Mutating a minibinder against a NUDIX hydrolase

The target is a NUDIX hydrolase from a Chloroflexota bacterium, or possibly one domain of it.

Target sequence: MRPPSPSLMEEAERLALAALSRQGARAERLMAGVLLLRQRDGQERLVRVLARRGPHHRGGRGALGMHWLLPPGPEELVALTDVGRRLVWLLPRREFEARARPQAGGRHHLDWLVLPLGPSSLPLEEEFEGYLLGREGVPDLIRGGAQR

Starting binder sequence: SESPAQIAMPAIQELIKYLFDGDEEAKEKAKEMYKSFDESQRKYVVKFLDNEAKDKPEYKEKIAEFVKELLDSPEANDEGLKKLYKELTQ

The two are predicted to dock like this:
Amino acid sequence: MRPPSPSLMEEAERLALAALSRQGARAERLMAGVLLLRQRDGQERLVRVLARRGPHHRGGRGALGMHWLLPPGPEELVALTDVGRRLVWLLPRREFEARARPQAGGRHHLDWLVLPLGPSSLPLEEEFEGYLLGREGVPDLIRGGAQR
Amino acid sequence: SESPAQIAMPAIQELIKYLFDGDEEAKEKAKEMYKSFDESQRKYVVKFLDNEAKDKPEYKEKIAEFVKELLDSPEANDEGLKKLYKELTQ
């Protein structure tokens, strides 16, 4: 008997948990799309997992972007998870919302460019490099602390 | 067993419907769930409401209404709600 293939969210949860573990954090899945992160300072935070399979094409010339839709919730942290490239950005909800456009029902839509074709008002993915797990250093959000 | 956050989450989800969609039935469901919670579970609800009131002042009045209705009930008249209500009305 073969188990069913994991959903996009299940793959994203697994990726985010693995990335957090490699950074020395303890985390566990509480429910679909929600993790409990035990920061190094002993505080516990809820993490909302957002999942995408990878960048989308923008226009006919090969520009690439990412679209993230954050629902309202108690989670103070957001894990932006690109399953296809196996990348995880961890950032405060407040910082996500400050860069996003509000939508109905308390949702926030963040749009960024992975491969731009010419000038744009959208942020570039590189601007979020400081939130990327597994690069250099340990992000402040994993160590704990007040605010950025 | 389930963590306090897991047990509290359904009440928070109903509160989201109340706050953002104006769902009065969801408010009543959230009140009943809150009354059934222990102290650690209630803390997650109070923390959520406190954060929303600070981050989105336009919902402060709806949050105050929910808290006041709970405080009028002996089952839910706890120190966390009292402190929150004081902050919301000052």
């Amino acid at each position: 008997m073969r188990p069913p293939s994991p959903s996009l969210m299940e793959e994203a949860e697994r990726l985010a948990l693995a990335a957090l573990s490699r950074q020395g954090a303890r985390a566990e899945r509480l429910m679909a799309g929600v993790l409990l992160l035990r920061q190094r300072d002993g505080q516990e935070r809820l993490v909302r997992v957002l999942a995408r399979r990878g960048p989308h094409h923008r226009g006919g010339r090969g520009a690439l972007g990412m679209h993230w839709l954050l629902p309202p919730g108690p989670e103070e942290l957001v894990a932006l998870t690109d399953v296809g490239r196996r990348l995880v950005w961890l950032l405060p909800r407040r910082e996500f919302e400050a860069r996003a456009r509000p939508q109905a029902g308390g949702r926030h839509h963040l749009d960024w460019l992975v491969l731009p074709l010419g000038p744009s008002s959208l942020p570039l993915e590189e601007e979020f490099e400081g939130y990327l797990l597994g690069r250099e250093g340990v992000p402040d959000l994993i160590r704990g602390g007040a605010q950025r | 067993s389930e963590s306090p956050a897991q047990i509290a989450m359904p009440a928070i989800q109903e509160l989201i419907k109340y706050l953002f969609d104006g769902d009065e039935e969801a408010k009543e469901k959230a009140k009943e769930m809150y009354k059934s919670f222990d102290e650690s579970q209630r803390k997650y609800v109070v923390k959520f409401l406190d954060n929303e009131a600070k981050d989105k002042p336009e919902y402060k009045e709806k949050i105050a209404e929910f808290v006041k209705e709970l405080l009028d009930s002996p089952e839910a008249n706890d120190e966390g709600l009292k402190k929150l209500y004081k902050e919301l009305t000052q």

All structures and outcomes here are computed rather than measured, with each effect judged by comparing predicted interfaces.

1. In the binder's first helix, I16 rests against target P72. What is the verdict on I to Q at position 16: tighter, looser or the same predicted binding? Much looser, so the starting design remains the running best. The variant has no reliable placement on the target, probably because a polar amide is a poor partner for proline's nonpolar ring.

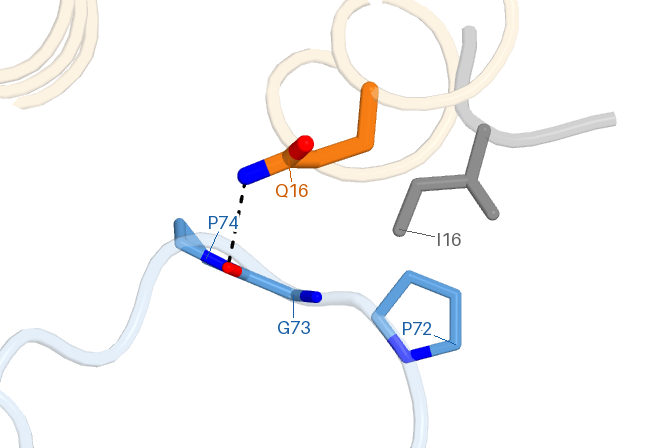
I to Q at binder position 16, with the old side chain gray, the new one orange, and target P72, G73 and P74 blue. These views use one predicted model apiece and draw its polar contacts as dashes; a bond that most other predictions lack is treated as absent in the text.

2. Binder K47, in the third helix, only grazes target E76. Does K to E at position 47 leave predicted binding better or worse than the running best? Neither; it looks about equal, and the mutation is not kept. E47 makes no lasting contact, suggesting that the lysine contributes little in this design.

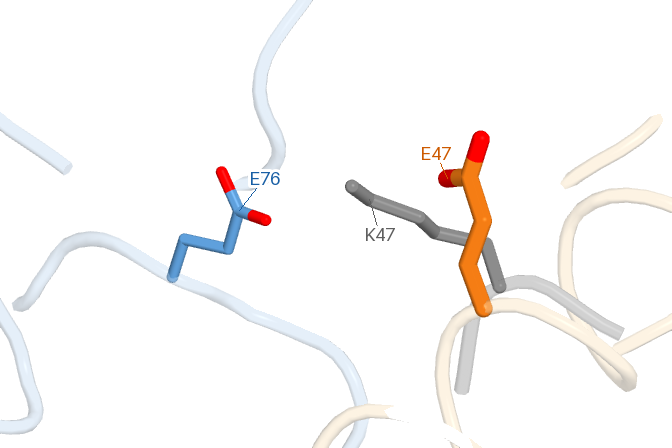
K to E at binder position 47, with target E76.

3. Binder F20, in the first helix, lies against target P72, G105 and G106. Is F to M at position 20 predicted to strengthen or weaken binding? To weaken it greatly, so F20 stays. No convincing complex emerges. Proline and glycines likely offer a surface better suited to a flat ring than to a flexible chain.

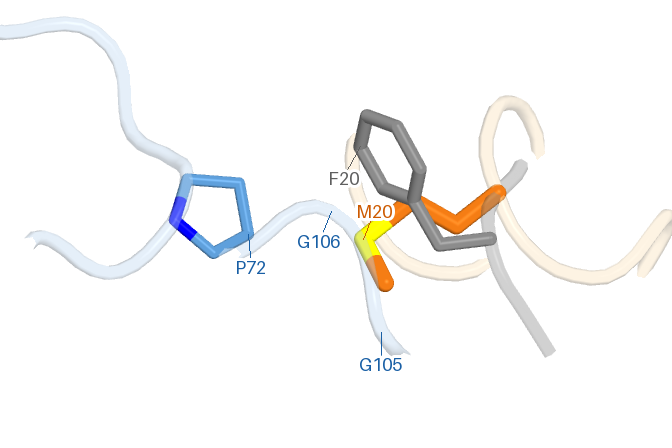
F to M at binder position 20, with target P72, G105 and G106.

4. From the third helix, binder F48 covers target loop residues G73 and P74. How does predicted binding shift, if at all, with F to H at position 48? It shifts sharply downward, and the variant is dropped. Its placement is uncertain, perhaps because the smaller, more polar histidine cannot replace phenylalanine's hydrophobic contact with the loop.

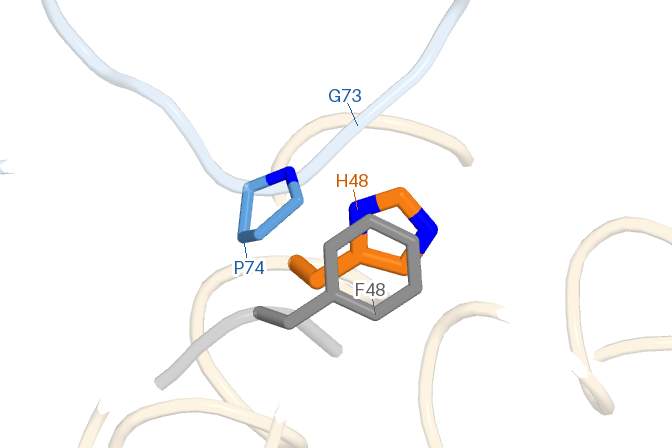
F to H at binder position 48, with target G73 and P74.

5. Binder I12, in the first helix, presses on target P74. Does I to L at position 12 tighten or loosen the modelled complex? It loosens it greatly, so I12 is retained. The variant finds no dependable fit. Both residues are hydrophobic and equal in size, so the position of the branch probably matters here.

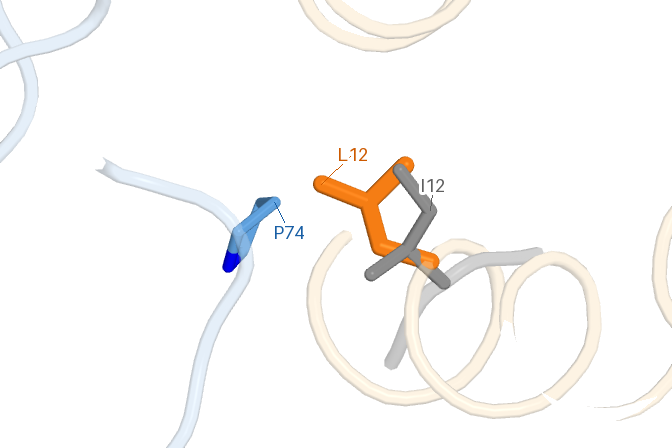
I to L at binder position 12, with target P74.

6. F to H at position 20 changes the binder ring that meets target P72, G105 and G106. Is it true that this variant is predicted to bind more poorly than the running best? Yes, and it is set aside. Its position on the target is unresolved, though the loss is smaller than with methionine. Histidine may preserve some benefit of a ring while being too small or polar.

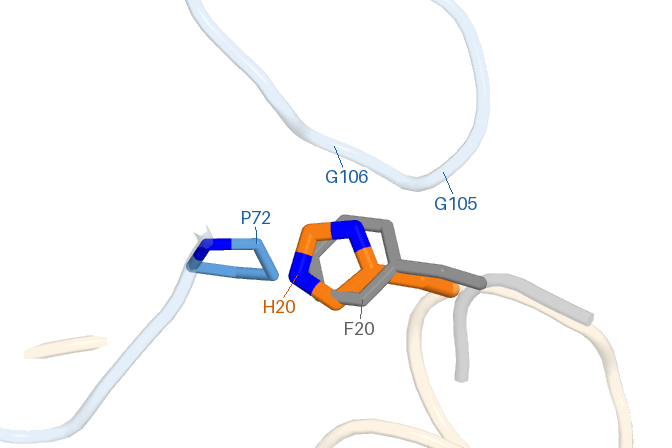
F to H at binder position 20, with target P72, G105 and G106.

7. Binder E52, in the third helix, just brushes target G73. Is predicted binding tighter, looser or the same with E to A at position 52? Far looser, so E52 stays. No trustworthy binding arrangement is found, a result that so faint a contact does not explain.

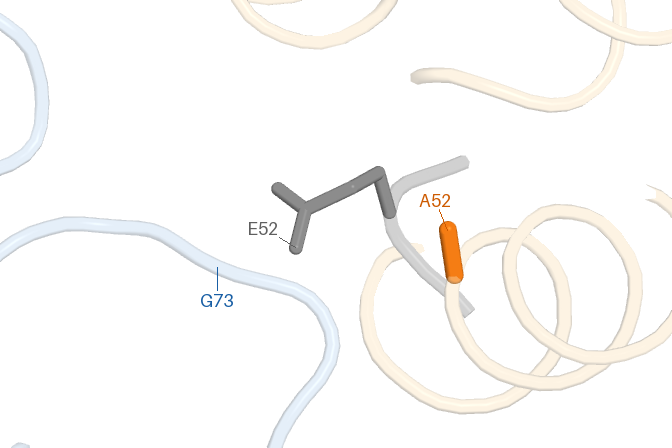
E to A at binder position 52, with target G73.

8. F to Y at position 20 adds a hydroxyl to the binder ring lying on target P72, G105 and G106. Is binding expected to be better or worse than in the running best? Far better, and this variant becomes the running best. Y20 touches the same residues, so the contacts alone do not explain the gain. Tyrosine keeps the six-membered ring, and its hydroxyl may suit the exposed backbone of the glycines.

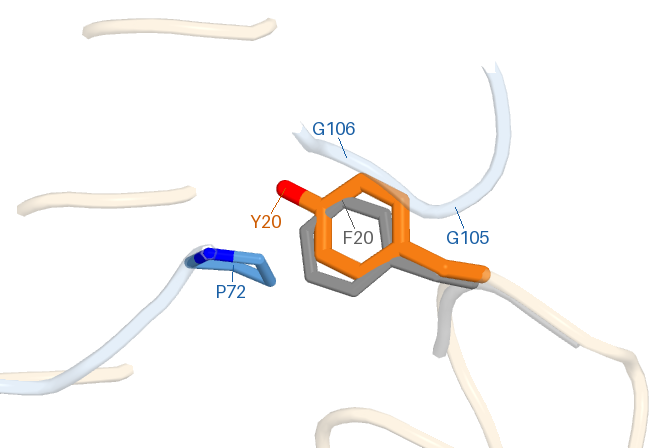
F to Y at binder position 20, with target P72, G105 and G106.

9. Binder E61, in the fourth helix, has no consistent contact with the target. Is E to D at position 61 predicted to strengthen or weaken binding? To weaken it, so the mutation is discarded. D61 does not engage the target either. Aspartate's lower tendency to form helices could have an indirect cost.

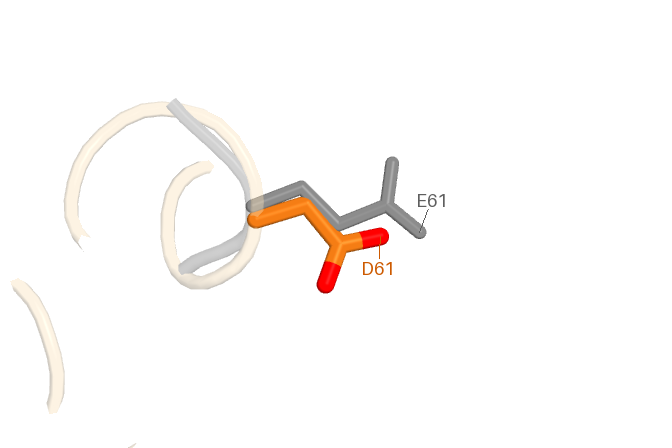
E to D at binder position 61, with no target residue near enough to draw.

10. Binder S3, in the loop before the first helix, lightly touches target L30. Which way, if any, does computed binding move with S to A at position 3? Steeply downward, and S3 is kept. The variant cannot be placed with confidence. Serine often caps the start of a helix, so the loss may arise within the binder.

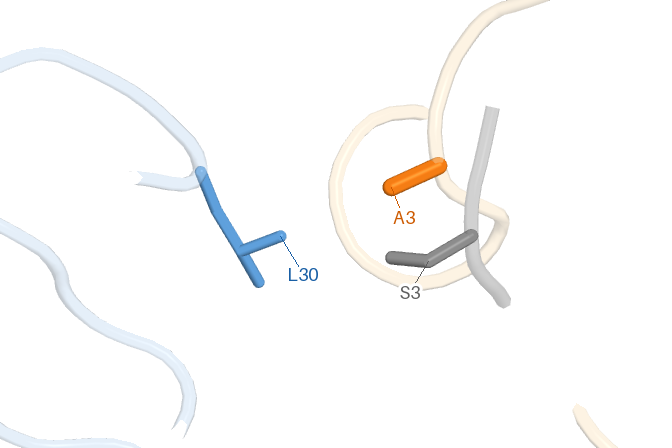
S to A at binder position 3, overlaid on the earlier design's pose, with target L30.

11. Binder Y20 sits against target P72, G105 and G106. In the model, does Y to K at position 20 tighten or loosen the complex? It loosens it severely, so Y20 remains. No well-defined complex is predicted. A flexible, charged lysine presumably lacks the broad face that phenylalanine and tyrosine present to this patch.

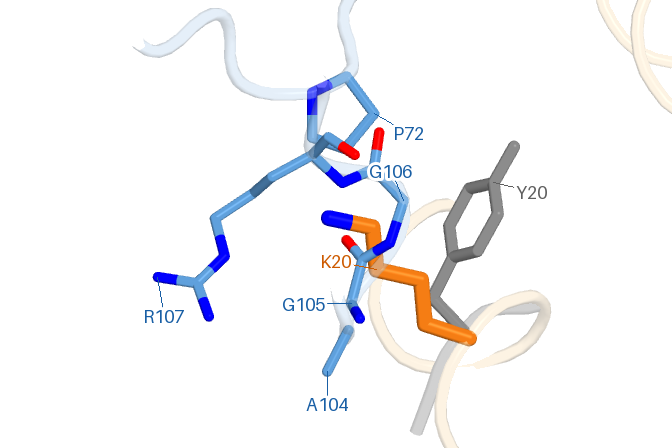
Y to K at binder position 20, overlaid on the earlier design's pose, with target P72, A104, G105, G106 and R107.

12. Binder K17 lies in the first helix without a regular target partner. Would a colleague be right to expect poorer predicted binding from K to I at position 17? Yes, and the running best stands. I17 also lacks a partner, so the contacts leave the decline unexplained.

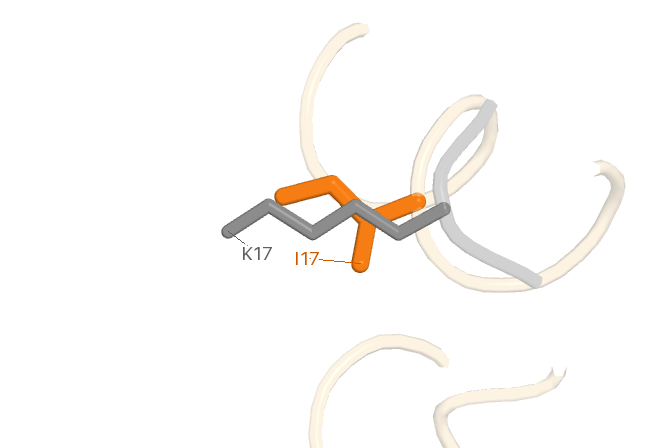
K to I at binder position 17, with no target residue near enough to draw.

13. Early in the first helix, binder A5 nestles against target L46. What is the predicted verdict on A to V at position 5: tighter, looser or the same? Much looser, so A5 stays. The binder has no reliable seat on the target. Branched valine may crowd a space that fits a methyl group, and it is also less favorable in helices.

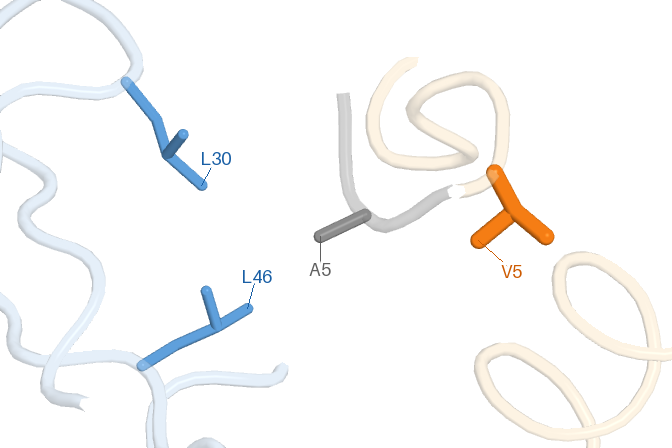
A to V at binder position 5, overlaid on the earlier design's pose, with target L30 and L46.

14. Binder Y44, in the third helix, leans on target L46. Does Y to W at position 44 make modelled binding better or worse than the running best? Better, and W44 joins Y20 in the new running best. W44 keeps the contact with L46 and also reaches target E44, while binder K47 gains a hydrogen bond to that glutamate's backbone. The larger ring likely covers more of the target strand and may help position the lysine.

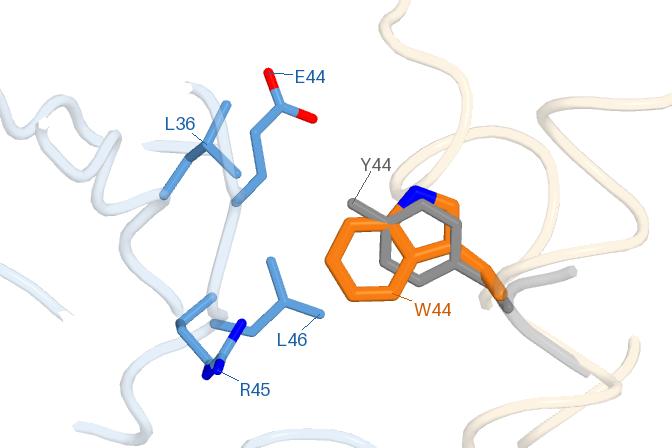
Y to W at binder position 44, with target L36, E44, R45 and L46.

15. Binder I16 contacts target P72 from the first helix. Is I to V at position 16 predicted to strengthen or weaken binding? To weaken it, so I16 is retained. V16 still meets P72 but, being one carbon smaller, probably fills the space less well. Together with the glutamine variant, this suggests that both bulk and nonpolar character count.

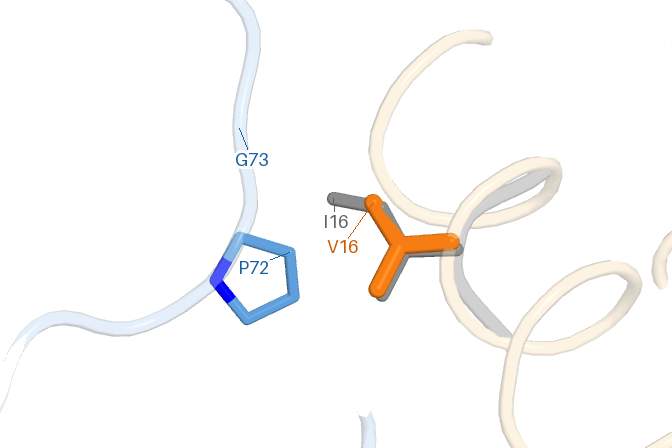
I to V at binder position 16, with target P72 and G73.

16. Binder D21, in the first helix, makes only glancing contact with target G105. How does predicted binding shift, if at all, with D to N at position 21? It stays about level, and the mutation is not carried forward. N21 grazes G105 in the same way, so the negative charge appears to matter little.

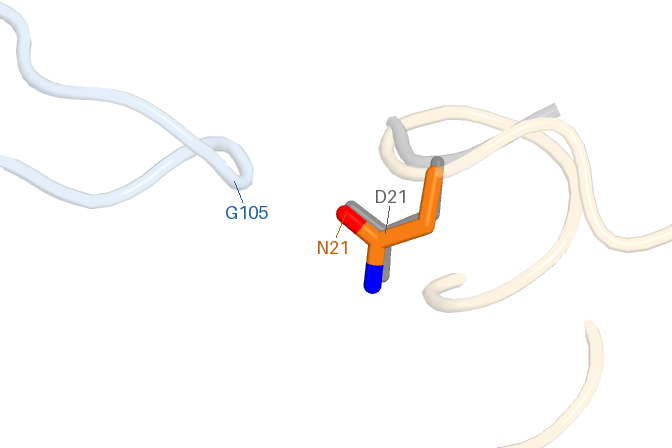
D to N at binder position 21, with target G105.

17. In the running best, binder K47 forms a hydrogen bond to the backbone of target E44 and a salt bridge with target E76. Does K to A at position 47 tighten or loosen the modelled complex? It loosens it, so K47 stays. A47 has no stable hold on the target, and new packing of binder D55 against target R94 apparently does not compensate. The earlier glutamate was probably tolerated because K47 had not yet formed these bonds.

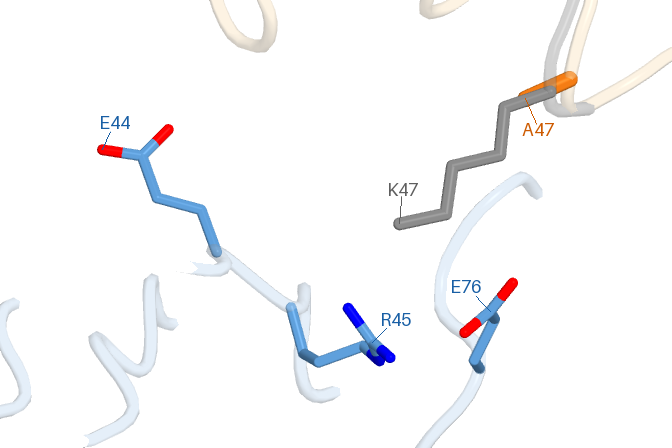
K to A at binder position 47, with target E44, R45 and E76.

The best design overall carries F to Y at position 20 and Y to W at position 44. It is predicted to bind far better than the starting design, and its interface is modelled with confidence.

Final binder sequence: SESPAQIAMPAIQELIKYLYDGDEEAKEKAKEMYKSFDESQRKWVVKFLDNEAKDKPEYKEKIAEFVKELLDSPEANDEGLKKLYKELTQ

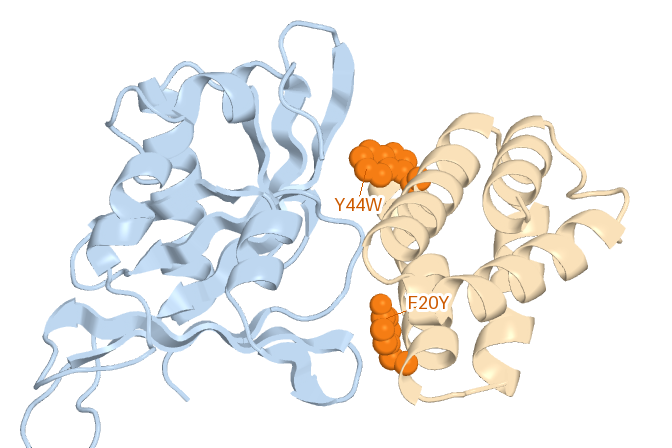
The whole final complex, with the target pale blue, the binder pale orange, and side chains that differ from the start as orange spheres.

What does this target want from a binder? The predictions favor closely fitted nonpolar side chains over the target loop from P72 to P74, supplied by binder M9, I12, I16 and F48. At binder position 20 they favor a six-membered aromatic ring, preferably tyrosine, against target P72, G105 and G106. Target L46 is best met by a small alanine at binder position 5 and a broad tryptophan at position 44.

Polar contacts complete the modelled interface. With W44 present, lysine is favored at binder position 47, where it reaches target E76 and the backbone of target E44. Binder Q6 hydrogen-bonds to the backbone of target L30, binder N51 hydrogen-bonds to target E76, and binder K56 forms a salt bridge with target E97, though no variant tests these positions.

The predictions argue against glutamine or valine at binder position 16, histidine at 48, leucine at 12, valine at 5, and flexible chains or a smaller ring at 20. They also favor keeping binder S3, K17, E52 and E61, where the mutations tried weaken computed binding despite little or no contact with the target.